Interviewer: What chemical problem does this site pose?

Designer: The target, a bacterial HepT-like domain-containing protein, presents nonpolar side chains among charged ones, on helices and an adjoining loop. Our 88-residue minibinder has to cover the greasy surface while giving the polar groups partners. All structures and outcomes here are computed predictions, with nothing measured at the bench.

Interviewer: The target sequence is: MDKLGQATLKAEVAADCEVLANAVAVARERLGQGSAPQLEACAFHLVRAYNAIEQMGLRIAKAFENHIDDERGWHTELIHRLCLAITGVRPRFFPRELTPDLMELRGFRHLIVHAYDVNLRKDRTVGVLEAAERIANRLPTLIETFFAQLSTEQRGGG

The starting binder is: MSRRERRRRRRRLRRRFERLQERFSDDQEGFYRMIDDFFDKHGGSGLYVALAQFLFPPDDDSEIIPSEEQLDFYEDFLDFAEEYLDSQ

This is the structural model for those sequences.
């Protein structure tokens, strides 16, 4: 990938990061208001947050891993792939310590969008929100680390 | 309303939503602010979780077909969004 492609990818990933951060902030605000309609609003913004993570992950995967979105089940493997370094292709994007948080948010999104009859529990929604907040807090540093590692690995030093 | 009729209605509402998205262009903050205003006016009942299903459809195409009540709610959302844009 040339320098223009890396700069474009980084800008797109940063925009997805802002979407995630905004979604998480609104989810926290809505949860703090404490009513049942506000819990539903919180859950909505958590789904929005996961979609931002998934979009970001897809951009990275497509930049290095051709045709990933052409296959059924790509959503199942996407997050796990981003937790792996692919030797000679790309460094790891998500550190392994975030895997539980990523899987919790993914599971929540899956529950919400696949099952109409969900009874939202506040304690579970708080846990998902906390996971999303941990991801959002780490993500700006993860983006910088990833692109710095790409520059180093491409012999031009970036 | 039959499952087939609800599926067709979902497609019509989806196309209407896509046209509305064009009117928001690249104003993502404005779009989600409008959604939050809609929540404030139409709170309760669990139907807001169903809005997530409409806006962020399943990627595996499991075809969870909305109920008639959910479809009415999606239409109310689209009516609200159009009125919001017309008032700008």
């Amino acid at each position: 990938m040339d320098k223009l492609g890396q700069a474009t990818l980084k800008a797109e990933v940063a925009a997805d990061c802002e979407v995630l951060a905004n979604a998480v902030a609104v989810a926290r605000e809505r949860l703090g208001q404490g009513s049942a309609p506000q819990l539903e609003a919180c859950a909505f913004h958590l789904v929005r947050a996961y979609n931002a993570i998934e979009q970001m992950g897809l951009r990275i995967a497509k930049a290095f891993e051709n045709h990933i979105d052409d296959e059924r089940g790509w959503h199942t493997e996407l997050i796990h792939r981003l937790c792996l370094a692919i030797t000679g292709v790309r460094p790891r994007f998500f550190p392994r310590e975030l895997t539980p948080d990523l899987m919790e948010l993914r599971g929540f999104r899956h529950l919400i969008v696949h099952a109409y009859d969900v009874n939202l529990r506040k304690d579970r929604t708080v846990g998902v929100l906390e996971a999303a907040e941990r991801i959002a807090n780490r993500l700006p540093t993860l983006i910088e680390t990833f692109f710095a590692q790409l520059s180093t690995e491409q012999r031009g030093g970036g | 309303m039959s499952r087939r009729e609800r599926r067709r209605r979902r497609r019509r509402l989806r196309r209407r939503f896509e046209r509305l998205q064009e009117r928001f262009s690249d104003d993502q903050e404005g779009f989600y602010r409008m959604i939050d205003d809609f929540f404030d006016k139409h709170g309760g009942s669990g139907l807001y979780v169903a809005l997530a299903q409409f806006l962020f459809p399943p990627d595996d195409d499991s075809e969870i077909i909305p109920s008639e009540e959910q479809l009415d709610f999606y239409e109310d959302f689209l009516d609200f969004a159009e009125e919001y844009l017309d008032s700008q």

Each variant is compared with the parent sequence, the best design so far. Would P57L tighten or loosen the predicted grip on the target?

Designer: Neither, likely, so proline stays. In this binder loop it only grazes target R109. Leucine rests against target V113, but neighbouring binder P58 loses target H114, so the gains and losses may cancel.

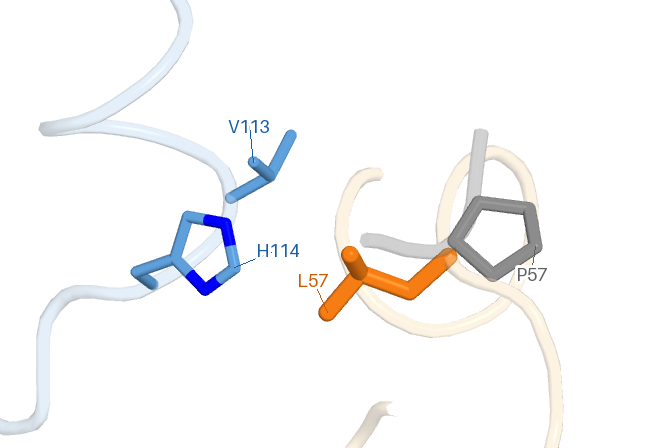
P57L beside target V113 and H114, with the old side chain gray, the new one orange and target residues blue. Dashes in these pictures mark polar contacts in a single prediction; the text follows the consensus of the predictions, so the two can differ.

Interviewer: I need a binder at least as good as the parent sequence. Does I35A clear that bar?

Designer: Yes, and it is predicted to surpass it by far. Isoleucine in the binder's second helix lies against target F44, while alanine has no lasting contact. Binder F39 also leaves F44, but binder E29 gains a hydrogen bond to target N22, and binder Y48 gains a backbone hydrogen bond to target E40 and contact with A41. Removing bulk may let the helices settle better. I35A joins the parent sequence.

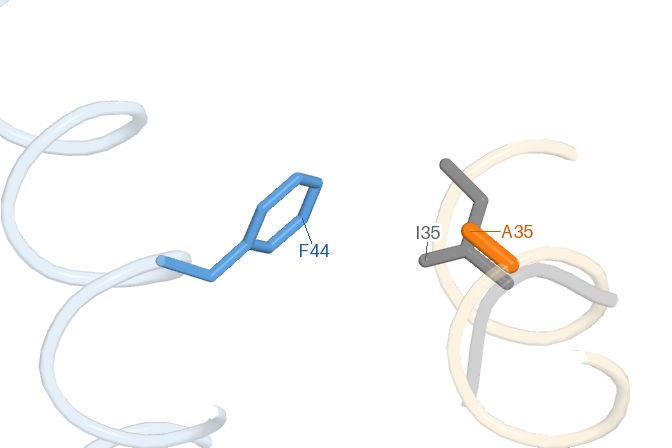
I35A beside target F44.

Interviewer: Does Q53W improve predicted binding?

Designer: No, it makes it far worse. Glutamine in the binder's third helix hydrogen-bonds to the backbone of target I112 and A115 and touches V113. Tryptophan keeps only the V113 contact, suggesting that a large ring cannot replace those bonds.

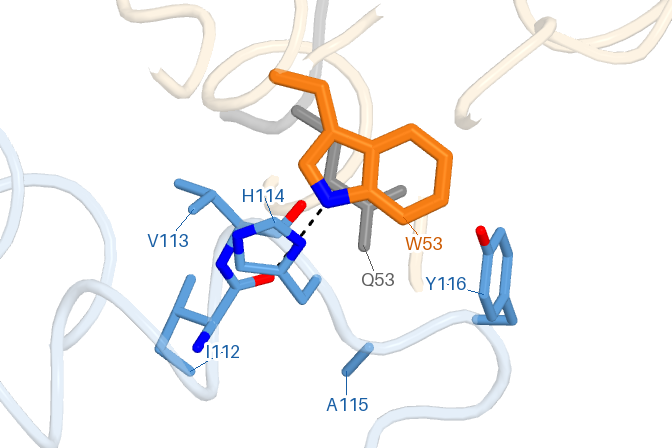
Q53W with target I112, V113 and A115.

Interviewer: With F56D, is modelled binding tightened or loosened?

Designer: Greatly loosened, by the look of it. From the binder's loop, phenylalanine covers target F44, V47, R48 and N51. Aspartate makes a hydrogen bond to N51 and a salt bridge with target R109, but these apparently cannot repay the lost packing. Binder Q53 also loses its bond to target I112.

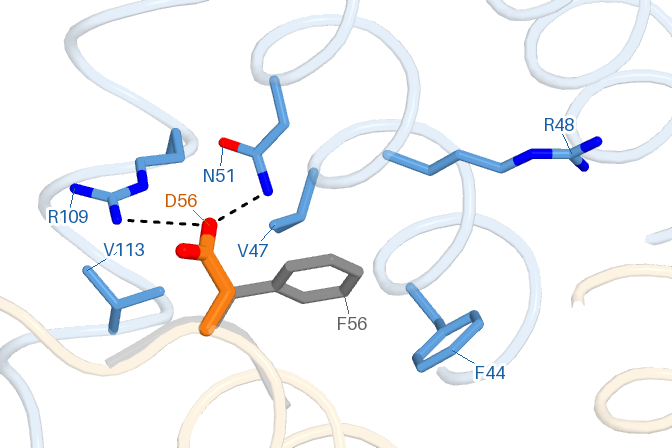
F56D among target F44, V47, R48, N51 and R109.

Interviewer: Is Y48M expected to enhance or reduce affinity?

Designer: It is expected to reduce it. Methionine in the third helix keeps tyrosine's contacts with target E40 and A41 but misses F44. Binder L51 loses F44 too, although binder F39 regains it. The tyrosine ring probably spans this patch better than a flexible chain.

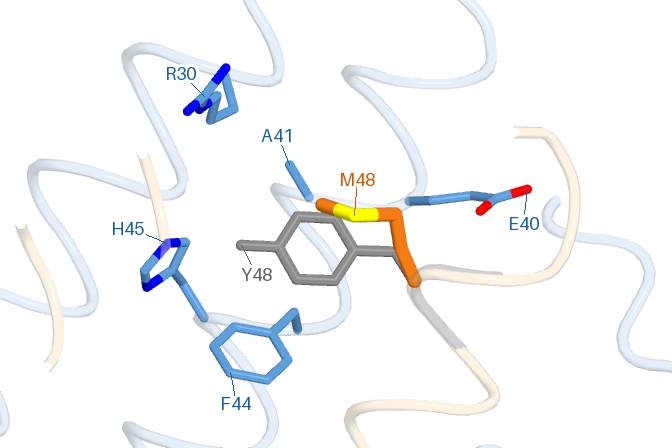
Y48M with target E40, A41 and F44.

Interviewer: Would D36Y strengthen or weaken the predicted grip?

Designer: Weaken it greatly. Aspartate in the second helix hydrogen-bonds to target H45. The tyrosine variant has no reliable modelled arrangement, so I cannot describe its contacts. A bulky neutral ring may simply be a poor substitute for a small acid here.

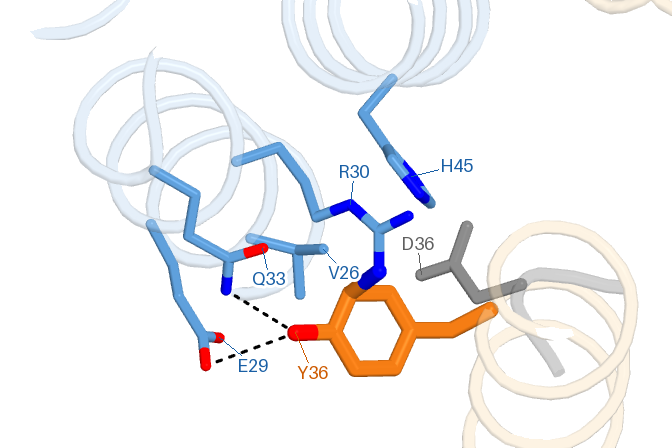
D36Y near target V26, R30 and H45.

Interviewer: Does G46D at least match the parent sequence?

Designer: No, it is predicted to fall far short. Both residues make a backbone hydrogen bond to target E40 from the loop before the third helix. Binder P57 loses its backbone bond to target R109, but the local contacts don't explain the drop. Perhaps the turn needs glycine's flexibility, or E40 repels the added acid.

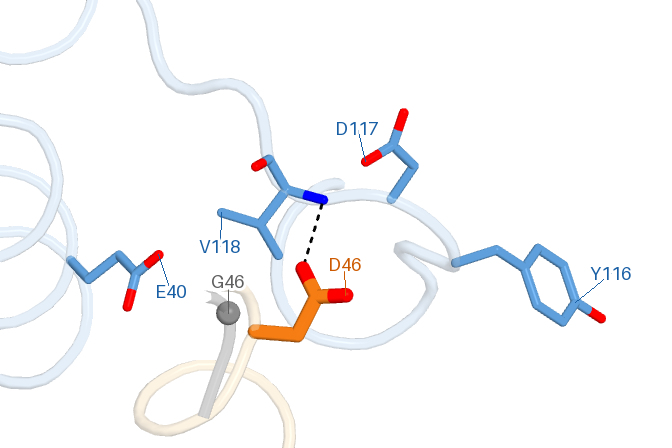
G46D near target E40, D117 and V118.

Interviewer: Does L55R improve binding in the predictions?

Designer: No, it makes it much worse. Leucine in the third helix sits against target F44, whereas arginine finds no steady partner. Hydrogen bonds from binder E29 to target N22 and binder Y48 to target E40 also disappear. A charged side chain probably prefers water to this aromatic surface.

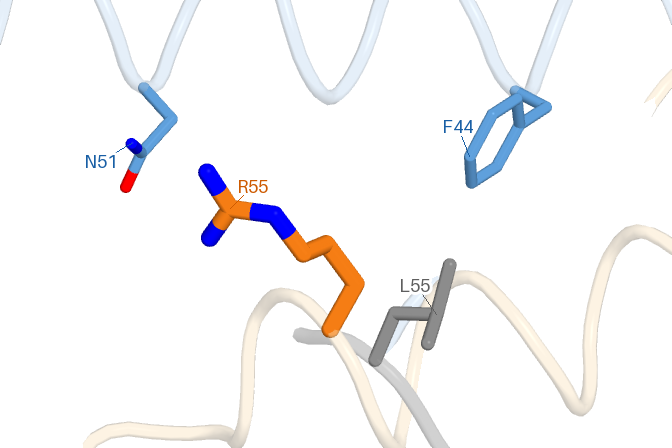
L55R beside target F44 and N51.

Interviewer: With D40Y, is the computed hold tighter or looser?

Designer: Much looser, it seems. Aspartate in the second helix forms a salt bridge with target R30. Tyrosine makes no stable contact, and binder Y48 loses its backbone bond to target E40. Losing the charge pair is a likely cause.

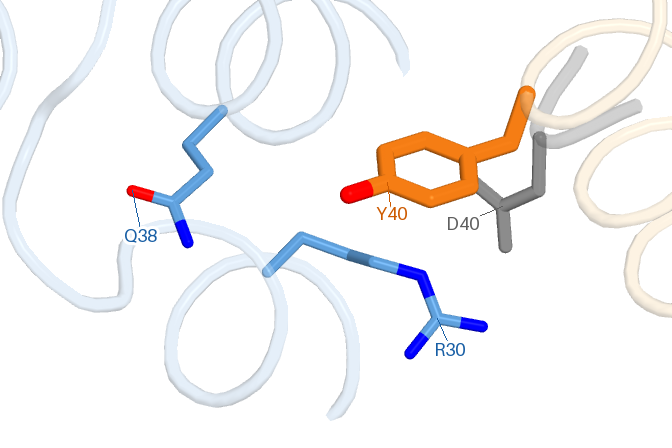
D40Y with target R30 and Q38.

Interviewer: Should we expect D40Q to raise or lower affinity?

Designer: The prediction is lower. Glutamine only brushes target R30 and Q38, with no salt bridge. Binder L47 gains a backbone bond to target E40, while binder E29 loses target N22. Both replacements suggest that this position needs the negative charge itself.

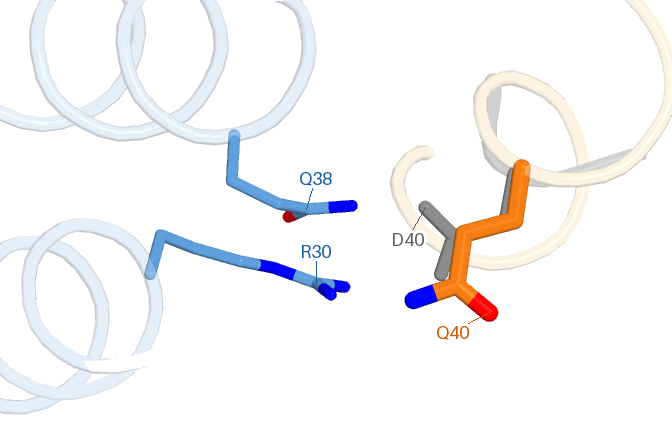
D40Q with target R30 and Q38.

Interviewer: Would Y32P tighten or loosen the modelled grip?

Designer: Loosen it sharply. Tyrosine in the second helix lies against target F44 and R48, while proline scarcely reaches target N22 and R48. Binder Y48 also loses target A41 and F44. Besides removing the ring, proline lacks the backbone hydrogen that helices rely on, so it may distort this one.

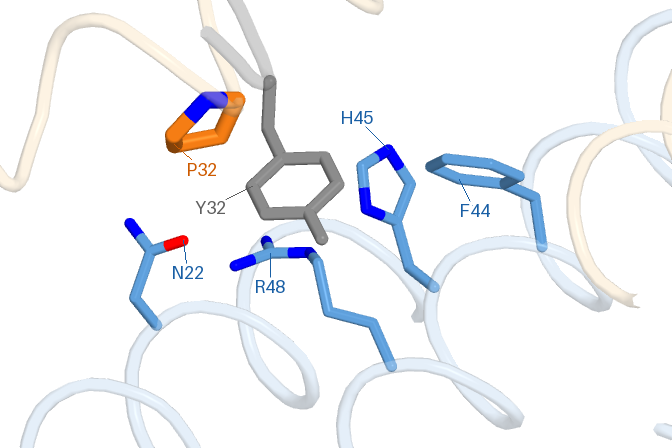
Y32P near target N22, F44 and R48.

Interviewer: Is the S45P variant at least as good as the parent sequence?

Designer: Yes, and the prediction puts it ahead. Serine and proline alike only skim target E40 from the loop before the third helix. Nearby, binder L47 gains a backbone hydrogen bond to E40, while binder E29 loses its bond to target N22. D40Q shows that same exchange, so it is no guarantee of improvement. Proline may stiffen the turn in a useful shape. S45P is carried forward with I35A.

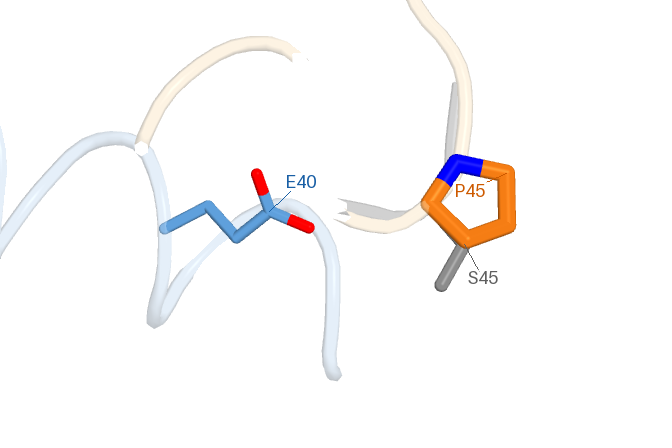
S45P beside target E40.

Interviewer: Does Q53R improve computed binding?

Designer: No, it's roughly neutral, and glutamine stays. Arginine keeps the hydrogen bonds to the backbone of target I112 and A115, along with the V113 contact. Set beside Q53W, this suggests that a long, flexible hydrogen-bond donor is what matters.

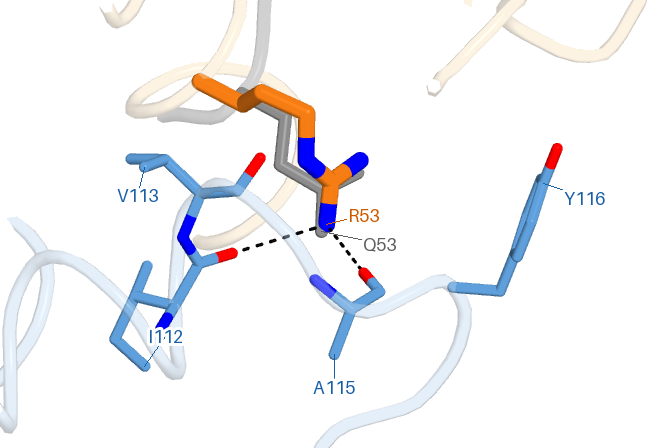
Q53R with target I112, V113 and A115.

Interviewer: With Y48W, is predicted binding tightened or loosened?

Designer: Loosened, apparently. Tryptophan retains packing with target E40, A41 and F44 and adds R30, but the backbone bonds from binder positions 47 and 48 to E40 are lost. Where methionine seems to cover too little, tryptophan may be large enough to displace the start of the helix.

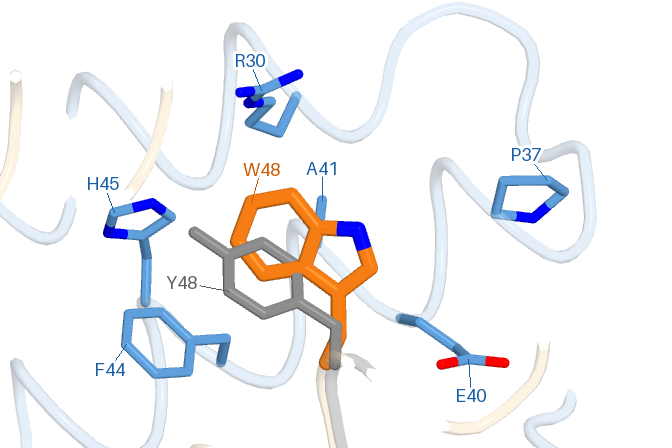
Y48W among target R30, E40, A41 and F44.

Interviewer: Is A52Y expected to be affinity-enhancing or affinity-reducing?

Designer: Expected to be strongly reducing. Alanine in the third helix touches target F44. Tyrosine adds target V47 and V113 and a hydrogen bond to N51, but binder F56 loses target V47 and R48, and binder L51 loses F44. The new ring seems to win its contacts by crowding out its neighbours.

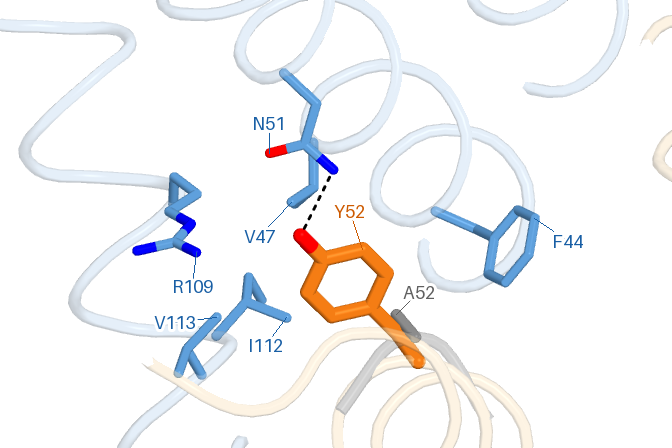
A52Y among target F44, V47, N51 and V113.

Interviewer: Would V49I firm up or slacken the predicted grip?

Designer: Probably neither, so valine stays. Early in the third helix, it touches target E40 and V118 and makes a backbone bond to E40. Isoleucine keeps the packing and adds target I112 but loses that bond, which may be an even trade.

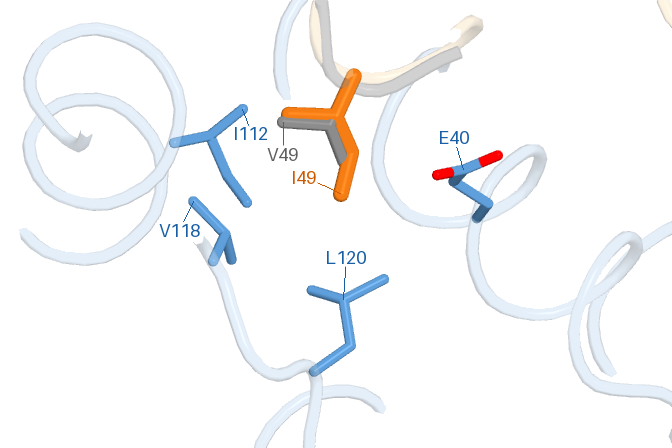
V49I with target E40, I112 and V118.

Interviewer: Which design comes out best overall?

Designer: I35A+S45P, which is predicted to bind far better than the start, with a confidently modelled interface. Its sequence is: MSRRERRRRRRRLRRRFERLQERFSDDQEGFYRMADDFFDKHGGPGLYVALAQFLFPPDDDSEIIPSEEQLDFYEDFLDFAEEYLDSQ

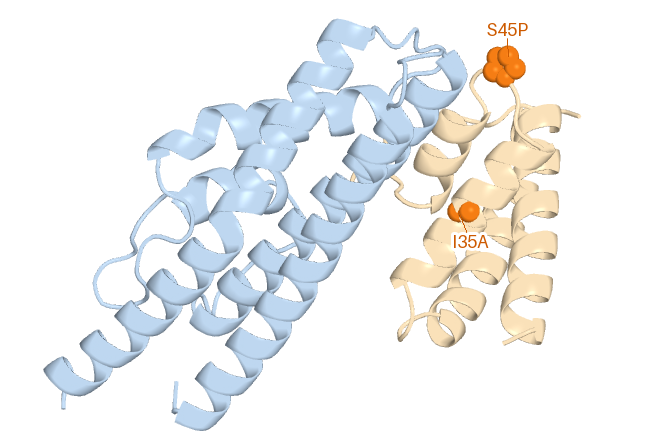
The final complex, with the target pale blue, the binder pale orange and the side chains of I35A+S45P as orange spheres.

Interviewer: So what does this target want from a binder?

Designer: The predictions favor a nonpolar cover over target F44, built from aromatic binder Y32, Y48 and F56, the leucines L51 and L55, and a small A52. Around it they favor matched polar partners: acids at binder 36 and 40 for target H45 and R30, and glutamine or arginine at binder 53 for the backbone of target I112 and A115. Target E40 is held by the backbone of binder residues 46 to 49, with proline favored at 45 and glycine at 46. Alanine is preferred to isoleucine at binder 35, even though it gives up a contact.

They argue against putting charges into the cover over F44, removing the two acids, placing proline at binder 32, or adding bulky rings at binder 52 and 53 or a larger one at 48. An extra contact appears to be worth little here if it unseats those around it.